# Side-chain swaps in a nanobody against a DUF4431 protein

The nanobody in this study covers a stretch of β-strands and neighboring loops on a DUF4431 domain-containing protein from a Deltaproteobacteria bacterium. All structures and changes in binding described here come from computation, and none has been measured.

Target sequence: MKTLLALLALLTILPSAGHGQQQGWFHYDPSVSRIQGNLIQVTKYGKPTYGSEPETDEKVEVPILVLPTPIRVRTNPERRDALEPMTNVSFVQLIFPDDPAGNLKKYLDQTIVVSGTLALGRRGGHFTDVVMTVKVVNPTGKPL

Starting nanobody: EVQLVESGGGLVQAGGSLRLSCVASGITLRNSPLAWYRQPPGNERDWVATITPSVTFYADSVKGRFTVSRDNAKNTLYLQMNSLEPEDTATYYCWDFQTDIWGQGTLVTVSS

Each variant is made from the best design so far and compared with it. Residues are numbered sequentially along each chain, not by an antibody scheme, and belong to the binder unless marked as the target's.

## F57S

Problem: F57, in CDR2, rests against target V66, L67 and P68. What happens when a small, polar serine replaces it?

Solution: The variant ranks far lower, and the starting design stays. S57 reaches only target P68, and T52 loses target V66. New contacts from Q98 to target V42 and T43 apparently cannot make up for the lost nonpolar packing.

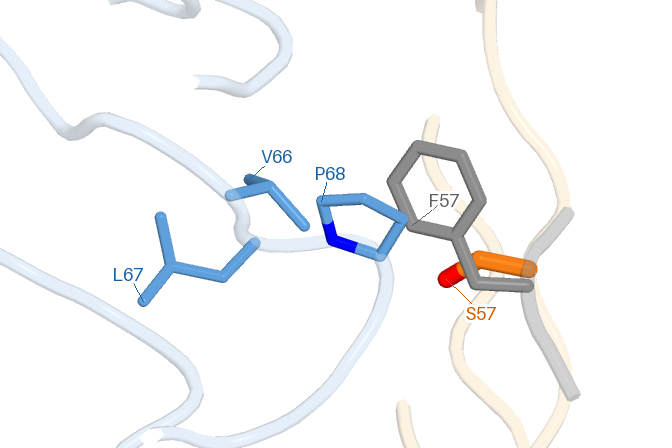
F57S, with the old side chain in gray, the new one in orange, and target V66, L67 and P68 in blue. These views use one predicted model apiece and draw its polar contacts as dashes; only those that persist from model to model count as bonds in the text.

## T52K and Y58I

Problem: In CDR2, T52 lies against target V66, while Y58 grazes target P68. How do lysine and isoleucine fare here?

Solution: The pair is expected to reduce affinity sharply and is dropped. The complex cannot be modelled with confidence, so there are no reliable contacts to explain the loss or assign it to either swap.

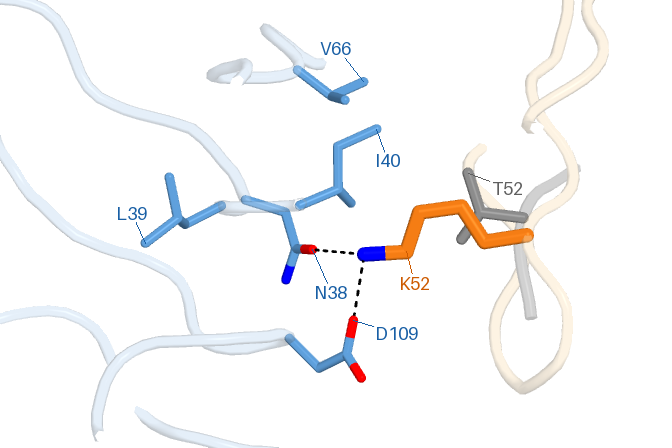
T52K beside target N38, I40, V66 and D109.

## S54L

Problem: S54, in CDR2, hydrogen-bonds to target N38 and D109. Does trading its hydroxyl for leucine's hydrocarbon matter?

Solution: Predicted affinity is essentially unchanged, and serine stays. L54 still touches target D109 but forms neither hydrogen bond, suggesting that those bonds add little overall.

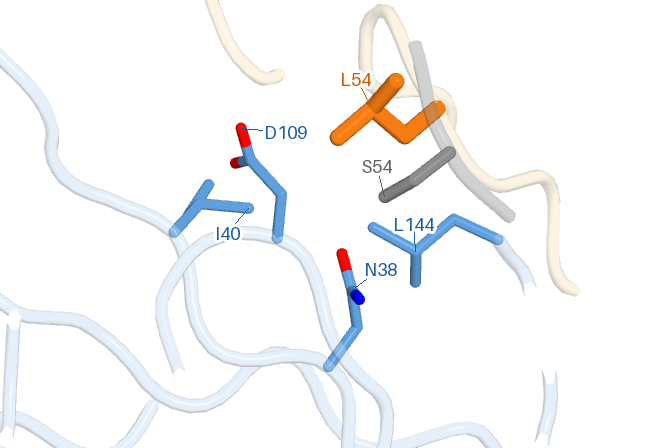
S54L near target N38, I40, D109 and L144.

## T50L and V55H

Problem: T50 touches target F91, and V55 touches target N38. What follows when both CDR2 residues grow larger?

Solution: This variant ranks higher and becomes the best design so far. L50 meets target F91, H55 meets target D109, and the binder shifts. Framework E44 and D46 gain hydrogen bonds to target T87 and N88, respectively, and W47 reaches target V66. Meanwhile P33 leaves target I40 and F91, and R45 loses its backbone bond to target N88. Leucine plausibly suits the aromatic ring, but neither swap can be credited alone.

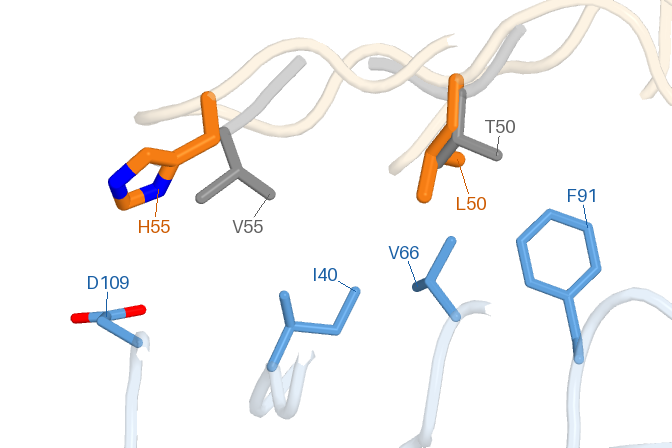
T50L and V55H with target I40, V66, F91 and D109, the old binder overlaid on the new pose.

## L50Q

Problem: L50 now sits against target F91. How does a polar glutamine compare?

Solution: A large loss of affinity is predicted, so leucine stays. Q50 keeps target F91 and hydrogen-bonds to target S90 and the backbone of target L67. However, the binder moves, and the E44 and D46 bonds disappear. An amide may be a poor trade for leucine's nonpolar fit, even when it finds partners.

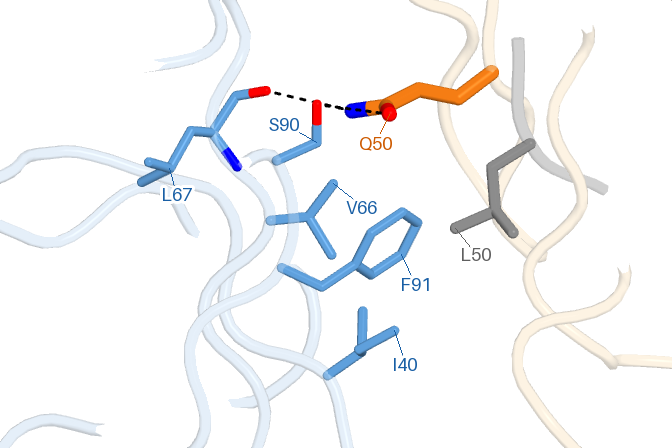
L50Q among target V66, L67, S90 and F91.

## Y58W and A59F

Problem: Y58 and A59, in CDR2, only brush target P68. What is the effect of more bulk at both?

Solution: The variant ranks far lower and is set aside. W58 finds no lasting contact, while F59 reaches target P70. The binder shifts and gains some contacts, but D60 loses its packing and backbone hydrogen bond with target P68, which may account for the cost.

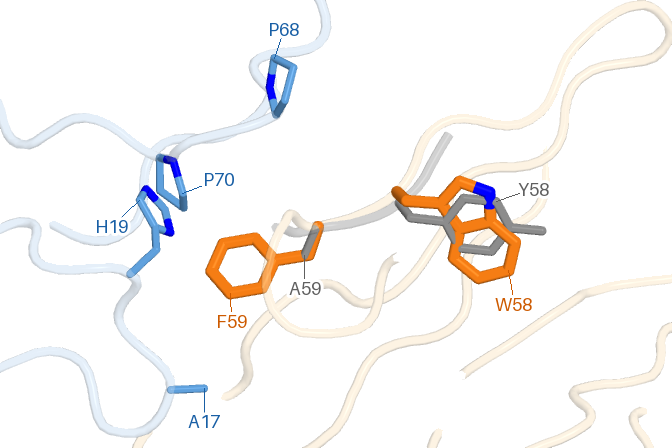
Y58W and A59F with target A17, H19, P68 and P70, the old binder overlaid on the new pose.

## N31H and Q98D

Problem: N31, in CDR1, skims target P54. Q98, in CDR3, lies against target K44, bonds to it through its own backbone, and hydrogen-bonds to the backbone of target Y45. How do histidine and aspartate compare?

Solution: Together they are expected to reduce affinity, and neither is kept. H31 has no stable contact, and D98 retains only the backbone bond, although H55 gains a hydrogen bond to target D109. Aspartate's side chain cannot donate a hydrogen bond as an amide does, a possible cause that this pair does not isolate.

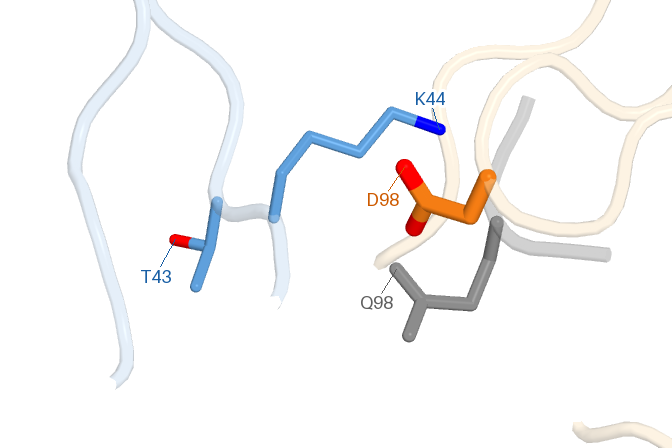
Q98D beside target T43 and K44, the old binder overlaid on the new pose.

## L50I

Problem: L50 contacts target F91. What changes with its isomer, isoleucine?

Solution: The design ranks far lower, and leucine remains. I50 touches target V66 and F91, but the binder repositions and F57 loses target L144. Both isomers are hydrophobic, so shape is the likely issue: isoleucine branches closer to the backbone.

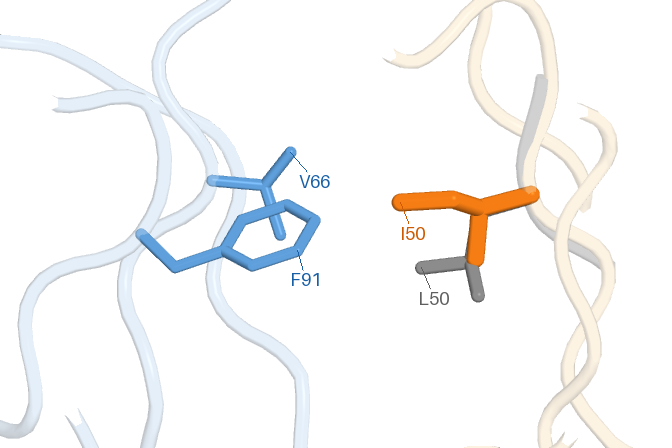
L50I with target V66 and F91, the old binder overlaid on the new pose.

## F57W and T99Y

Problem: In the current pose, F57 covers target N38, I40 and L144, while T99 in CDR3 just reaches target K44. What do two larger aromatic side chains do?

Solution: Predicted affinity falls, and the pair is dropped. W57 exchanges target L144 for target D109, Y99 lies against target Y45, G51 and P54, and Q98 loses its backbone bond to target K44. The added bulk may disturb the existing fit, though either swap could be responsible.

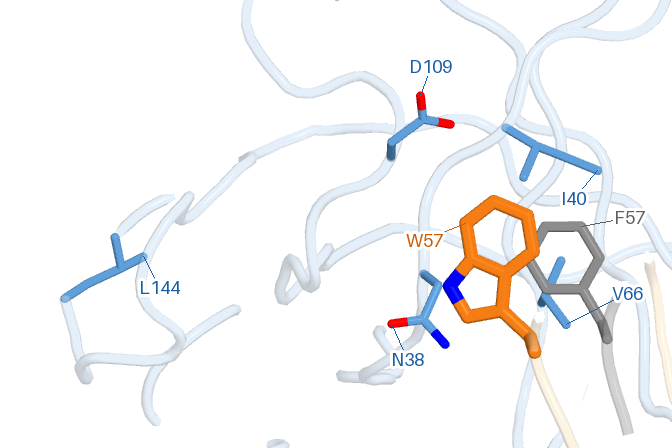
F57W among target N38, I40, D109 and L144.

## A59G and F97D

Problem: A59 grazes target P68. F97, in CDR3, nestles among target V42, K44, I64 and F127, with a backbone bond to that lysine. How do glycine and aspartate fare?

Solution: The variant ranks far lower and is discarded. G59 still grazes target P68. D97 forms a salt bridge with target K44, but the ring's packing is gone, and P33 loses target V42. Emptying this largely hydrophobic site is the likelier cause, although a contribution from glycine cannot be excluded.

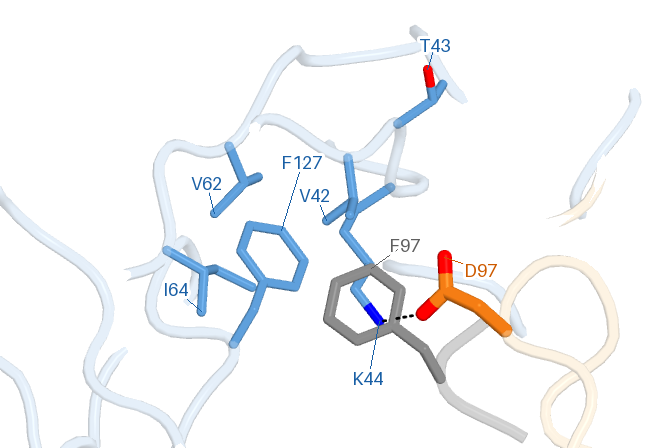
F97D with target V42, K44, I64 and F127.

## F57Q

Problem: F57 lies across target N38, I40 and L144. What if an amide takes the ring's place?

Solution: The swap is expected to reduce affinity greatly and is not kept. Q57 touches target N38 and V66 but leaves target I40 and L144, aliphatic residues that probably favor a nonpolar partner.

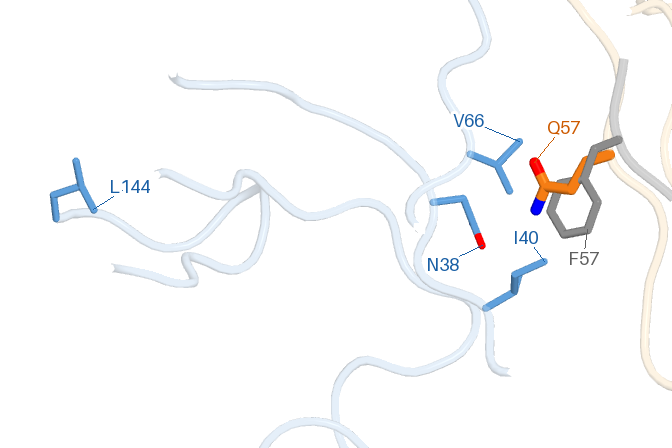
F57Q beside target N38, I40, V66 and L144.

## T28Y and Y58W

Problem: T28, in CDR1, has no consistent target contact, and Y58 brushes target P68. Does enlarging both change the ranking?

Solution: It ranks about the same, so the best design so far stands. Y28 only skims target S52, and W58 target P68. This tolerance hints that A59F drove the earlier loss with Y58W, though neither swap is tested alone.

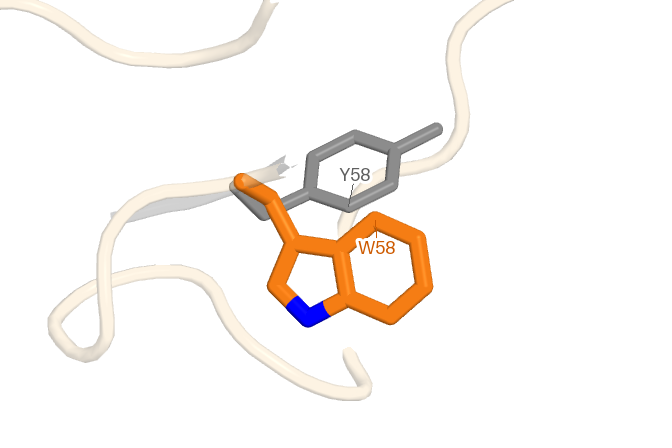
Y58W, with no target residue near enough to be drawn.

## F57R and F97M

Problem: F57 contacts target N38, I40 and L144, and F97 contacts target V42, K44, I64 and F127. What happens when flexible chains replace both rings?

Solution: Predicted affinity drops steeply, and both rings stay. R57 keeps target N38 and forms a salt bridge with target D109. M97 keeps the backbone bond to target K44, but its side chain meets target F91 instead. Two hydrophobic patches lose their partners, and either loss could explain the result.

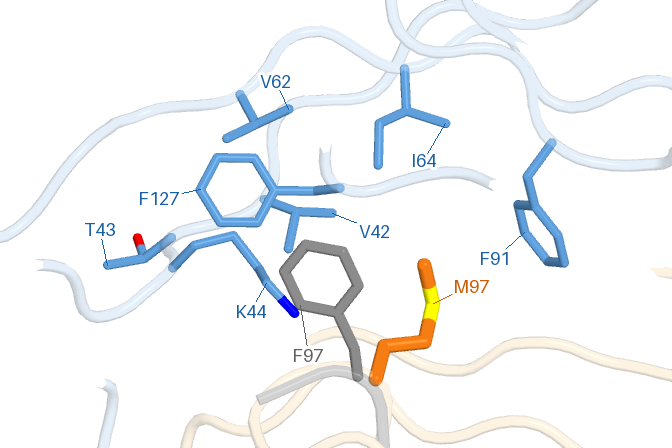
F97M among target V42, K44, I64, F91 and F127.

## F57G

Problem: What follows if the side chain of F57, resting on target N38, I40 and L144, is removed altogether?

Solution: The variant ranks lower and is not carried forward. G57 makes no persistent contact, so lost packing is the probable cost. The penalty is milder than with glutamine, perhaps because a polar group suits this patch even less than a gap does.

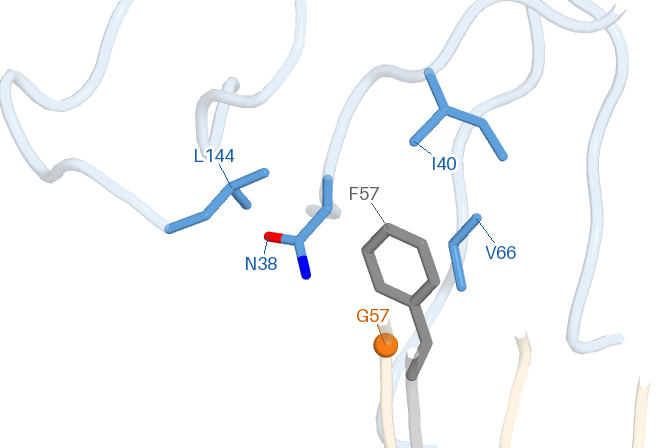
F57G near target N38, I40, V66 and L144.

## Q98N

Problem: Q98 engages target K44 and the backbone of target Y45. What does shortening it by one carbon do?

Solution: The swap is expected to enhance affinity and joins the best design so far. N98 preserves both hydrogen bonds, adds one to the backbone of target Y50, and lies against target Y45 and Y50. In CDR1, T28 now engages target S52, and N31 touches target Y45. The shorter amide seems to let both binder loops settle against this region.

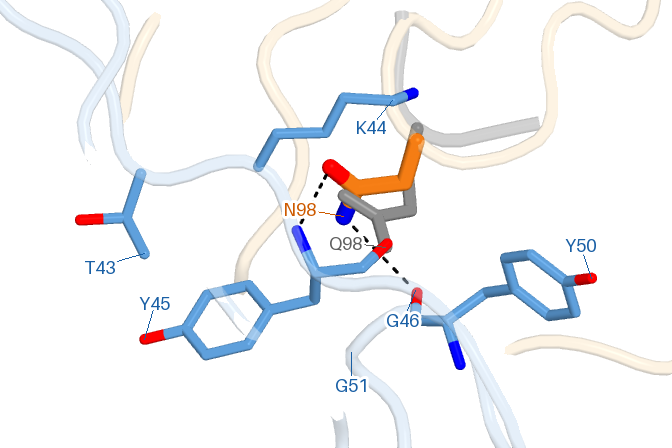
Q98N with target K44, Y45, Y50 and G51.

## L50V

Problem: With N98 in place, L50 still rests on target F91. How does the smaller valine compare?

Solution: It ranks far lower, so leucine is retained. V50 scarcely reaches target V66 and F91, the binder shifts, and the new T28 and N31 contacts vanish. Valine is probably too short, and it shares isoleucine's early branch.

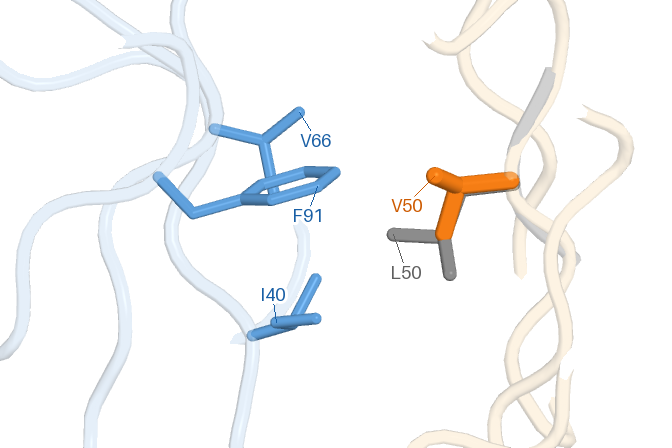
L50V with target I40, V66 and F91, the old binder overlaid on the new pose.

## F57L

Problem: F57 now touches target N38, I40, V66 and L144. What is the effect of leucine here?

Solution: This variant ranks higher, and the swap is kept. L57 touches the same four residues, so the contacts alone do not explain the gain. A compact aliphatic side chain may fit the patch more comfortably than a ring.

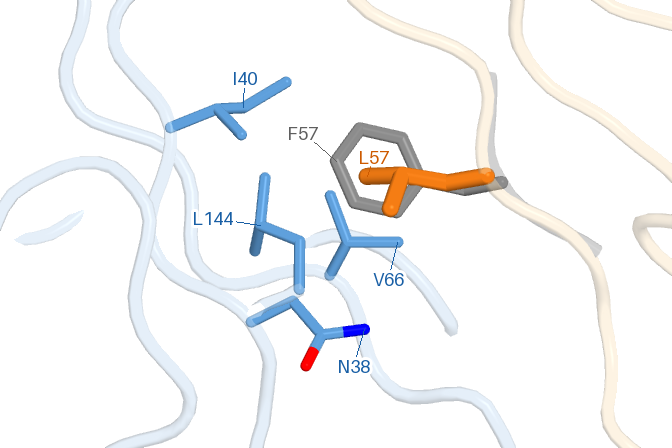
F57L against target N38, I40, V66 and L144.

## What this target wants from a binder

The best design overall carries T50L, V55H, F57L and Q98N. It ranks far higher than the start, and its interface is predicted with confidence.

Final nanobody: EVQLVESGGGLVQAGGSLRLSCVASGITLRNSPLAWYRQPPGNERDWVALITPSHTLYADSVKGRFTVSRDNAKNTLYLQMNSLEPEDTATYYCWDFNTDIWGQGTLVTVSS

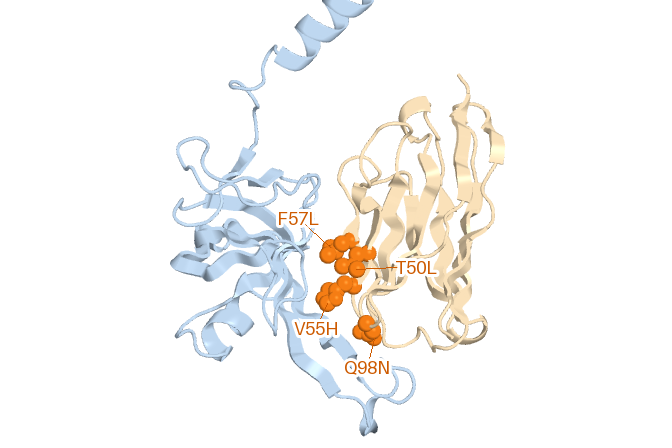
The whole final complex, with the target in pale blue, the binder in pale orange, and side chains that differ from the start as orange spheres.

The predictions favor three hydrophobic anchors on the target's strands. Position 50 needs leucine against target F91, with isoleucine, valine and glutamine all ranking far lower. Position 57 prefers a medium-sized nonpolar side chain over target I40, V66 and L144, with leucine ahead of phenylalanine. Position 97 appears to need phenylalanine among target V42, K44, I64 and F127, although its replacements occur only in paired swaps.

Around these anchors, the favored design makes polar contacts. A short amide at 98 bonds to the backbone of target Y45 and Y50, H55 bonds to target D109, and framework E44, D46 and D60 hold the target's loops at T87, N88 and P68. Positions 28, 54 and 58 seem tolerant in the few variants tried.

The predictions argue against polar or charged residues at the anchors, even when these gain a hydrogen bond or salt bridge. They also disfavor β-branching at 50 and, less certainly, a bulky ring at 59 or an acid at 98.